# An antibody Fv against a Thermoprotei inorganic diphosphatase

Target, inorganic diphosphatase from Thermoprotei: MYLIPRKLKDLGAGTRVPNYIFVIIEVSAGSDVEYIYDEDLDLIVVNKVLRPPLRYSFNRGFIPGTRDVNGELLRSIVLSEHSFEPGSLVESKPLGVLNIQTKDLSIEEVVSVPHERIDPVYGRYKDINDLSKDLIHKITDFINRYYGEQRSVGDEIMINWRTSEYAKEKILESVKRASLERRS

Starting Fv, heavy and light chains: VH: EVKLVESGGGLVQPGGSRKLSCAASGFLFSYFRMAWVRQAPGKGPEWVAFIRAYYSRTYYADTVTGRFTISRENAKNTLYLEMSSLRSEDTAMYYCARIASKPSISNALDYWGQGTSVTVSS VL: DVVMTQTPLSLPVSLGDQASISCRSSQSLLDDFGNENLHWYLQKPGQSPKLLIYKVSNRASGVPDRFSGSGSGTDFTLKISRVEAEDLGVYFCSQTVHKPYTFGGGTKLEIK

The site on the target includes a hydrophobic patch (Leu105, Ile107, Tyr146, Tyr147), a strongly charged region around Ile36 and Glu72, and a helix running through Glu173 and Leu180. Numbering is sequential along each chain, not by an antibody scheme. Every structure and binding effect here is computed, and none is measured. Each mutant is compared with the parent, the best design so far.

## The CDR loops across the site

Regarding the target, the mutant with heavy-chain R52N and Y55L and light-chain F33R is predicted to bind worse than the parent. Heavy-chain Asn52 keeps the hydrogen bond to the target's Gly71 backbone, but Leu55 only grazes target Asp38, where tyrosine packed. Light-chain Phe33 lay along the target helix; arginine gives up that packing and brings positive charge near target Arg177, a plausible cost.

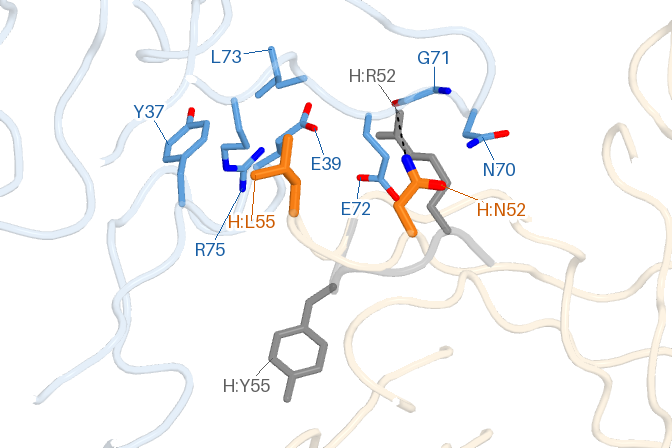
Heavy-chain R52N and Y55L near target Glu39, Gly71 and Glu72, with old side chains gray, new ones orange and target residues blue. Dashes in these pictures mark polar contacts in a single prediction; the text goes by what most predictions agree on, which may be fewer bonds.

Carrying heavy-chain S30E, the modelled complex appears more stable than the parent. The serine hardly reached target Gln150, whereas the longer, negative glutamate forms a salt bridge with target Lys48. This apparently outweighs having target Glu34 nearby. The mutant becomes the parent.

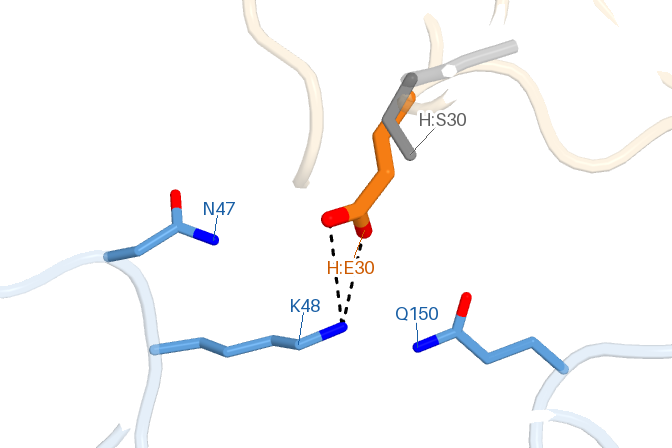
Heavy-chain S30E with target Asn47, Lys48 and Gln150.

The mutant with heavy-chain Y31F, Y55I and S101G is expected to associate more readily than the parent. Heavy-chain Phe31 trades a hydrogen bond to target Tyr146 for packing against it and Gln150, while staying on the hydrophobic patch. Heavy-chain Gly101 bonds backbone to backbone with target Ser106, and Ile55 makes only glancing contact. Their shares cannot be separated, and all three edits carry forward.

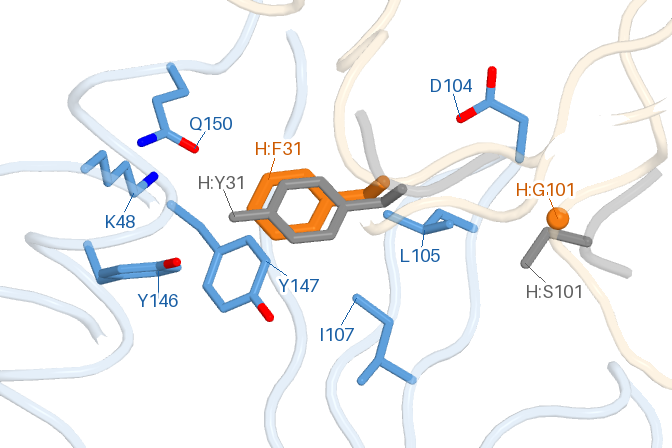
Heavy-chain Y31F and S101G among target Leu105, Ile107, Tyr146 and Tyr147.

With heavy-chain F27Q, R57Y and K102T, predicted engagement of the target wanes. Heavy-chain Gln27 gains hydrogen bonds to the backbone of target Arg151 and Ser152. However, Tyr57 cannot keep the arginine's salt bridge to target Glu181, and the short Thr102 loses lysine's packing on target Asp104 and Leu105 and its bond to the Lys103 backbone. The parent stays.

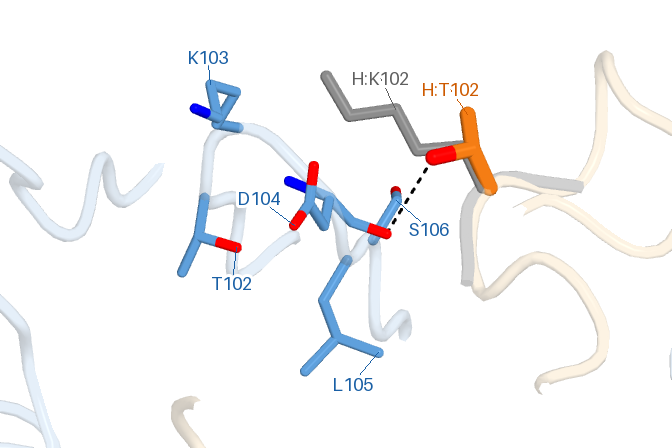
Heavy-chain K102T beside target Lys103, Asp104 and Leu105.

From what the model says, heavy-chain L28M and S56G with light-chain V97L likely have little effect on binding. Heavy-chain Met28 packs much as leucine did, adding target Tyr147. Heavy-chain Ser56 only brushed the target, and light-chain position 97 has no steady contact either way. None is kept.

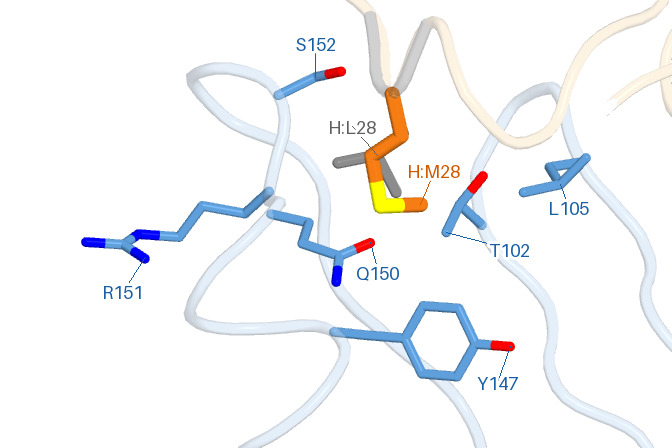
Heavy-chain L28M near target Tyr147, Gln150 and Arg151.

## CDR-H2 and its neighbours

Here heavy-chain R52A and Y54R with light-chain D32Y raise predicted binding. Heavy-chain Arg54 still packs on target Ile36 and adds a salt bridge to Glu34 and a hydrogen bond to Tyr146, despite nearby Arg60. Heavy-chain Ala52 gives up arginine's bonds to target Gly71 and Glu72 but removes a positive charge near Arg67, while heavy-chain Arg57 picks up target Gly71 and Glu39. Light-chain Tyr32 packs on target Lys176 as well as Leu180. The set becomes the parent, with no one edit isolated.

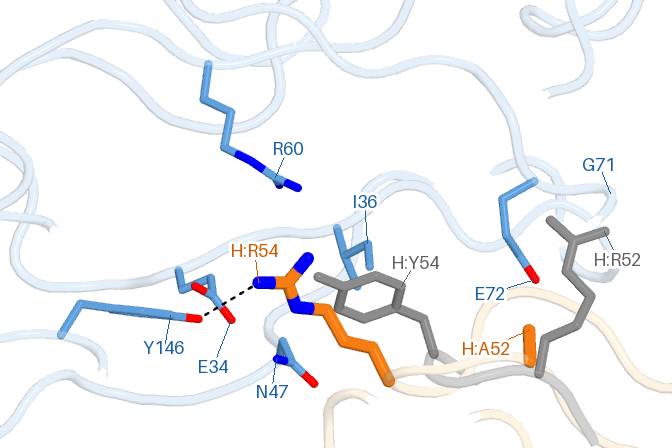
Heavy-chain Y54R and R52A with target Glu34, Ile36, Arg60, Glu72 and Tyr146.

Regarding the target, the heavy-chain A52Y mutant is computed to bind about as well as the parent. The ring packs on target Gly71 and Glu72, where alanine made little contact. Filling this space seems tolerated but unrewarded, so alanine stays.

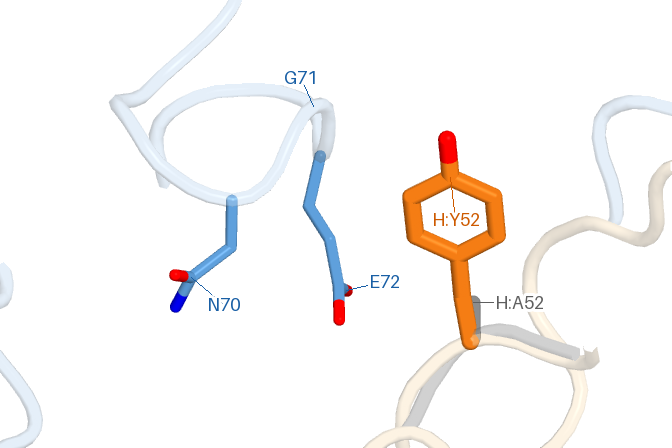
Heavy-chain A52Y beside target Asn70, Gly71 and Glu72.

Carrying heavy-chain L28P, F32W and R57P, the modelled complex appears far less stable than the parent. Heavy-chain Pro28 and Trp32 keep their predecessors' partners. Pro57 loses the salt bridges to target Glu39 and Glu181 and the bond to Gly71, and heavy-chain Ser56 loses its hydrogen bonds too. Proline restricts the backbone and lacks an amide hydrogen, so it may also distort the loop.

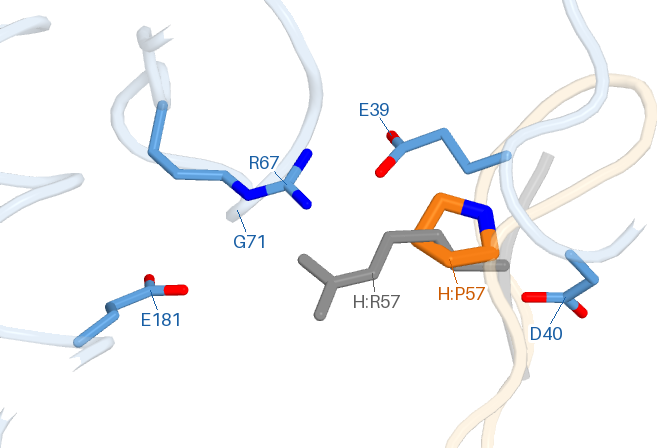
Heavy-chain R57P among target Glu39, Arg67, Gly71 and Glu181.

The heavy-chain I55K mutant is expected to associate about as readily as the parent, and is not kept. Lysine, like isoleucine, only grazes target Asp38 and forms no salt bridge. Heavy-chain Arg54 loses its bonds to target Glu34 and Tyr146 without evident cost, which cautions against leaning on those bonds alone.

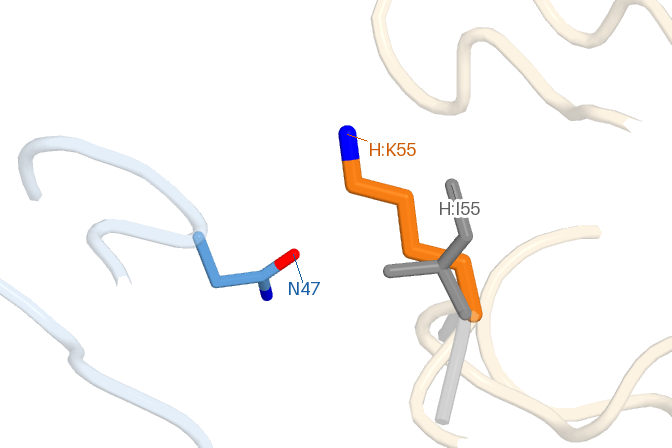
Heavy-chain I55K near target Asn47.

With heavy-chain F32Y and S56E and light-chain F33Y, predicted engagement wanes. Heavy-chain Tyr32 packs as before. Glu56 swaps serine's bonds to target Glu39 and Glu72 for a salt bridge to Arg75, but puts negative charge beside Glu72. Light-chain Tyr33 keeps target Arg177 and lets go of Glu173 and Lys176. Either the repulsion or the lost packing could be responsible.

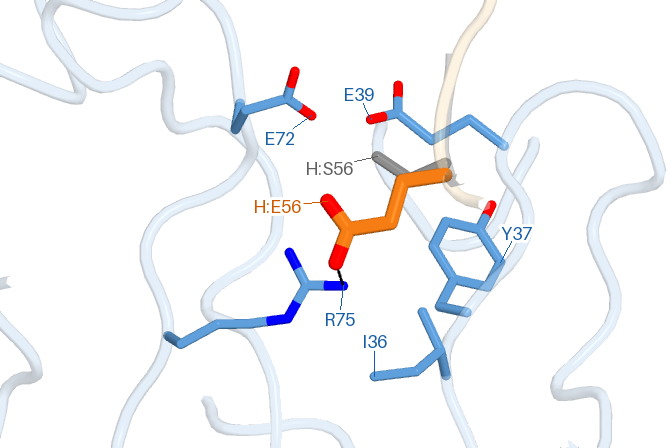
Heavy-chain S56E with target Ile36, Glu39, Glu72 and Arg75.

From what the model says, heavy-chain S56N, G101S and P103T likely diminish binding. Heavy-chain Asn56 loses serine's hydrogen bonds, and Thr103 loses proline's packing on target Val69. Heavy-chain Ser101 packs on target Leu105 and still bonds to Ser106, but no longer backbone to backbone. The parent stays.

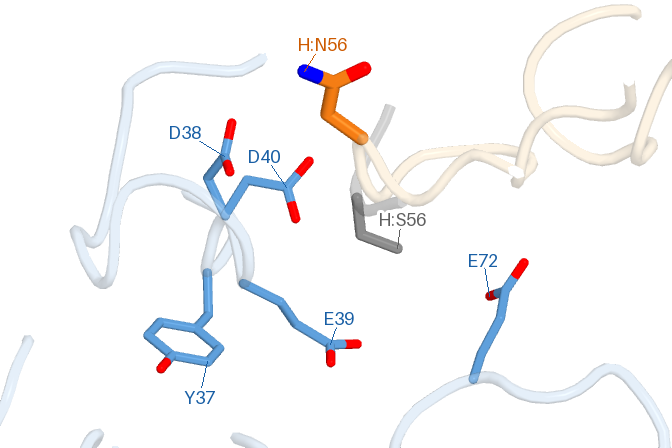
Heavy-chain S56N near target Asp38, Glu39, Asp40 and Glu72.

Here heavy-chain F27Y and R54V with light-chain F33A lower predicted binding. Heavy-chain position 27 remains marginal, and Val54 keeps only the packing on target Ile36. Light-chain Ala33 has no steady contact with the helix, and a new hold of light-chain Tyr32 on target Arg177 apparently does not make up for the losses.

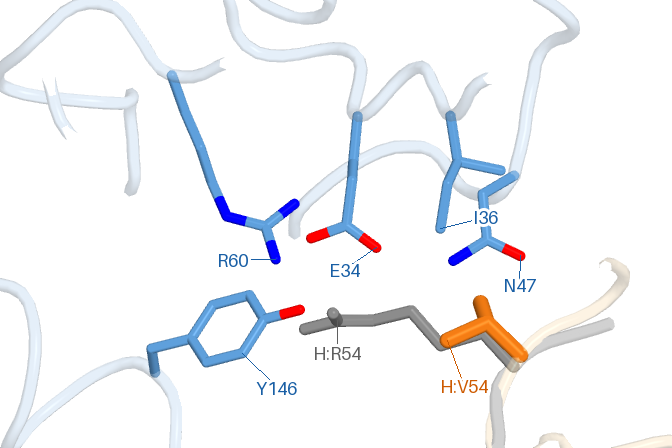
Heavy-chain R54V with target Glu34, Ile36, Arg60 and Tyr146.

Regarding the target, the heavy-chain Y59K mutant is predicted to match the parent. Tyrosine just brushed target Gly71, and lysine makes no lasting contact, suggesting a peripheral position. A new salt bridge from light-chain Lys99 to target Glu181 brings no net gain, and the edit is dropped.

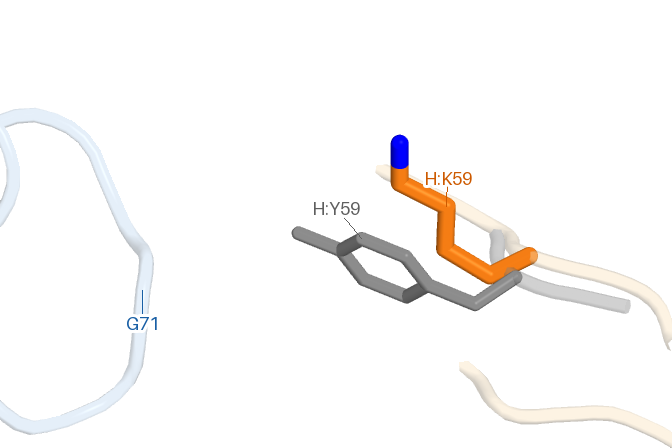
Heavy-chain Y59K near target Gly71.

## Around the CDR3 loops

Carrying heavy-chain G101I, the modelled complex appears less stable than the parent. The backbone bond to target Ser106 disappears, isoleucine makes only loose contacts, and heavy-chain Lys102 comes off target Leu105. A bulky, branched side chain probably keeps the two backbones apart. Glycine stays.

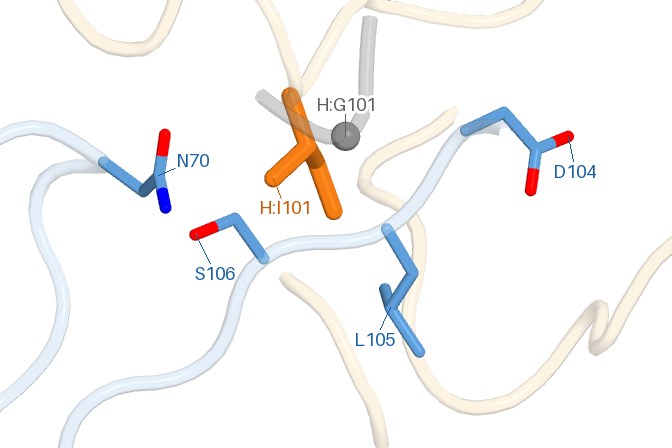
Heavy-chain G101I among target Asn70, Asp104, Leu105 and Ser106.

The light-chain K99I mutant is expected to associate about as readily as the parent, and is not kept. Lysine scarcely met target Glu181, and isoleucine has no steady partner. The salt bridge from heavy-chain Arg57 to target Glu39 also lapses, so it seems dispensable.

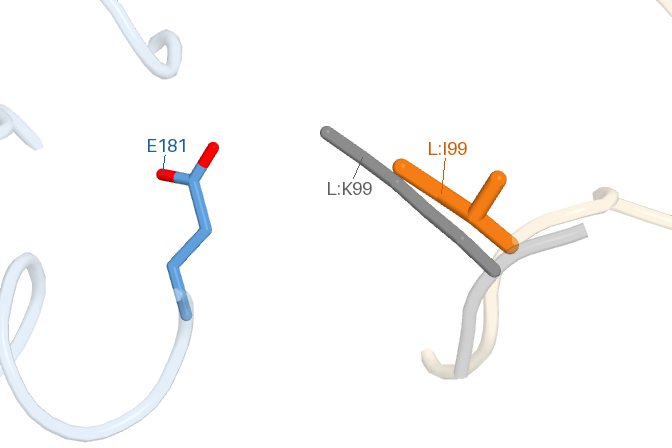
Light-chain K99I near target Glu181.

With heavy-chain I55E, S56G and K102N, predicted engagement persists about unchanged. Heavy-chain Glu55 stays marginal, Gly56 loses serine's hydrogen bonds, and Asn102 loses lysine's packing and its bond to the target's Thr102 backbone. The contacts do not explain why this costs so little, but neither heavy-chain Ser56 nor Lys102 looks essential. The parent stays.

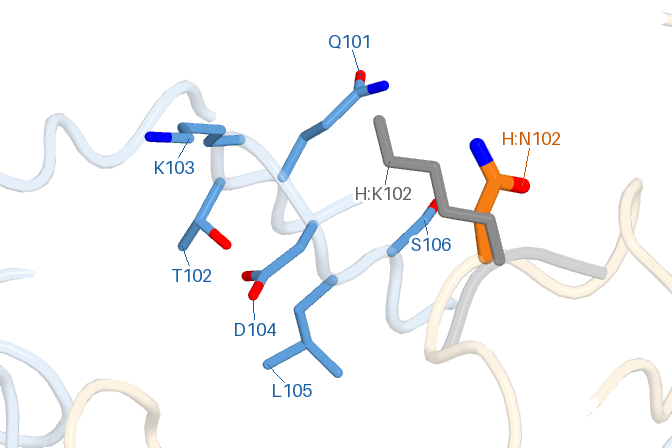
Heavy-chain K102N beside target Thr102, Asp104, Leu105 and Ser106.

## The design and its interface

The best design carries heavy-chain S30E, Y31F, R52A, Y54R, Y55I and S101G, plus light-chain D32Y. It is predicted to bind far better than the start, with a confidently modelled interface.

Final Fv: VH: EVKLVESGGGLVQPGGSRKLSCAASGFLFEFFRMAWVRQAPGKGPEWVAFIAARISRTYYADTVTGRFTISRENAKNTLYLEMSSLRSEDTAMYYCARIAGKPSISNALDYWGQGTSVTVSS VL: DVVMTQTPLSLPVSLGDQASISCRSSQSLLDYFGNENLHWYLQKPGQSPKLLIYKVSNRASGVPDRFSGSGSGTDFTLKISRVEAEDLGVYFCSQTVHKPYTFGGGTKLEIK

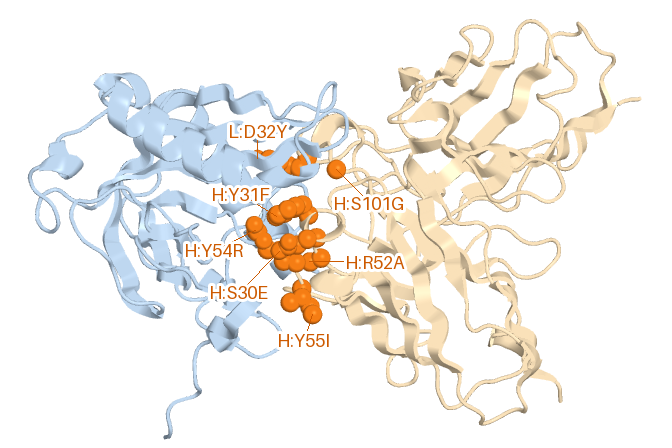
The whole final complex, with the target pale blue, the binder pale orange and side chains that differ from the start as orange spheres.

The predictions favor an acidic side chain at heavy-chain 30, facing target Lys48, and glycine at heavy-chain 101, against the Ser106 backbone. These preferences have support from single edits.

From combined edits, and so less firmly, they favor phenylalanine at heavy-chain 31 on the hydrophobic patch, and long, positive arginines at heavy-chain 54 and 57, reaching toward target Glu34 and Glu181. Aromatic rings at light-chain 32 and 33 suit the target helix, and every mutant replacing Phe33 there is predicted to bind worse. The design also retains heavy-chain Phe32 on target Leu105, Arg33 on Asn70, Arg98 paired with Asp104, and Pro103 on Val69.

The predictions argue against bulk at heavy-chain 101 and, more tentatively, against proline at heavy-chain 57, side chains larger than serine at heavy-chain 56, and positive charge at light-chain 33. Heavy-chain 52, 55 and 59 and light-chain 99 each accept a substitution with little predicted change.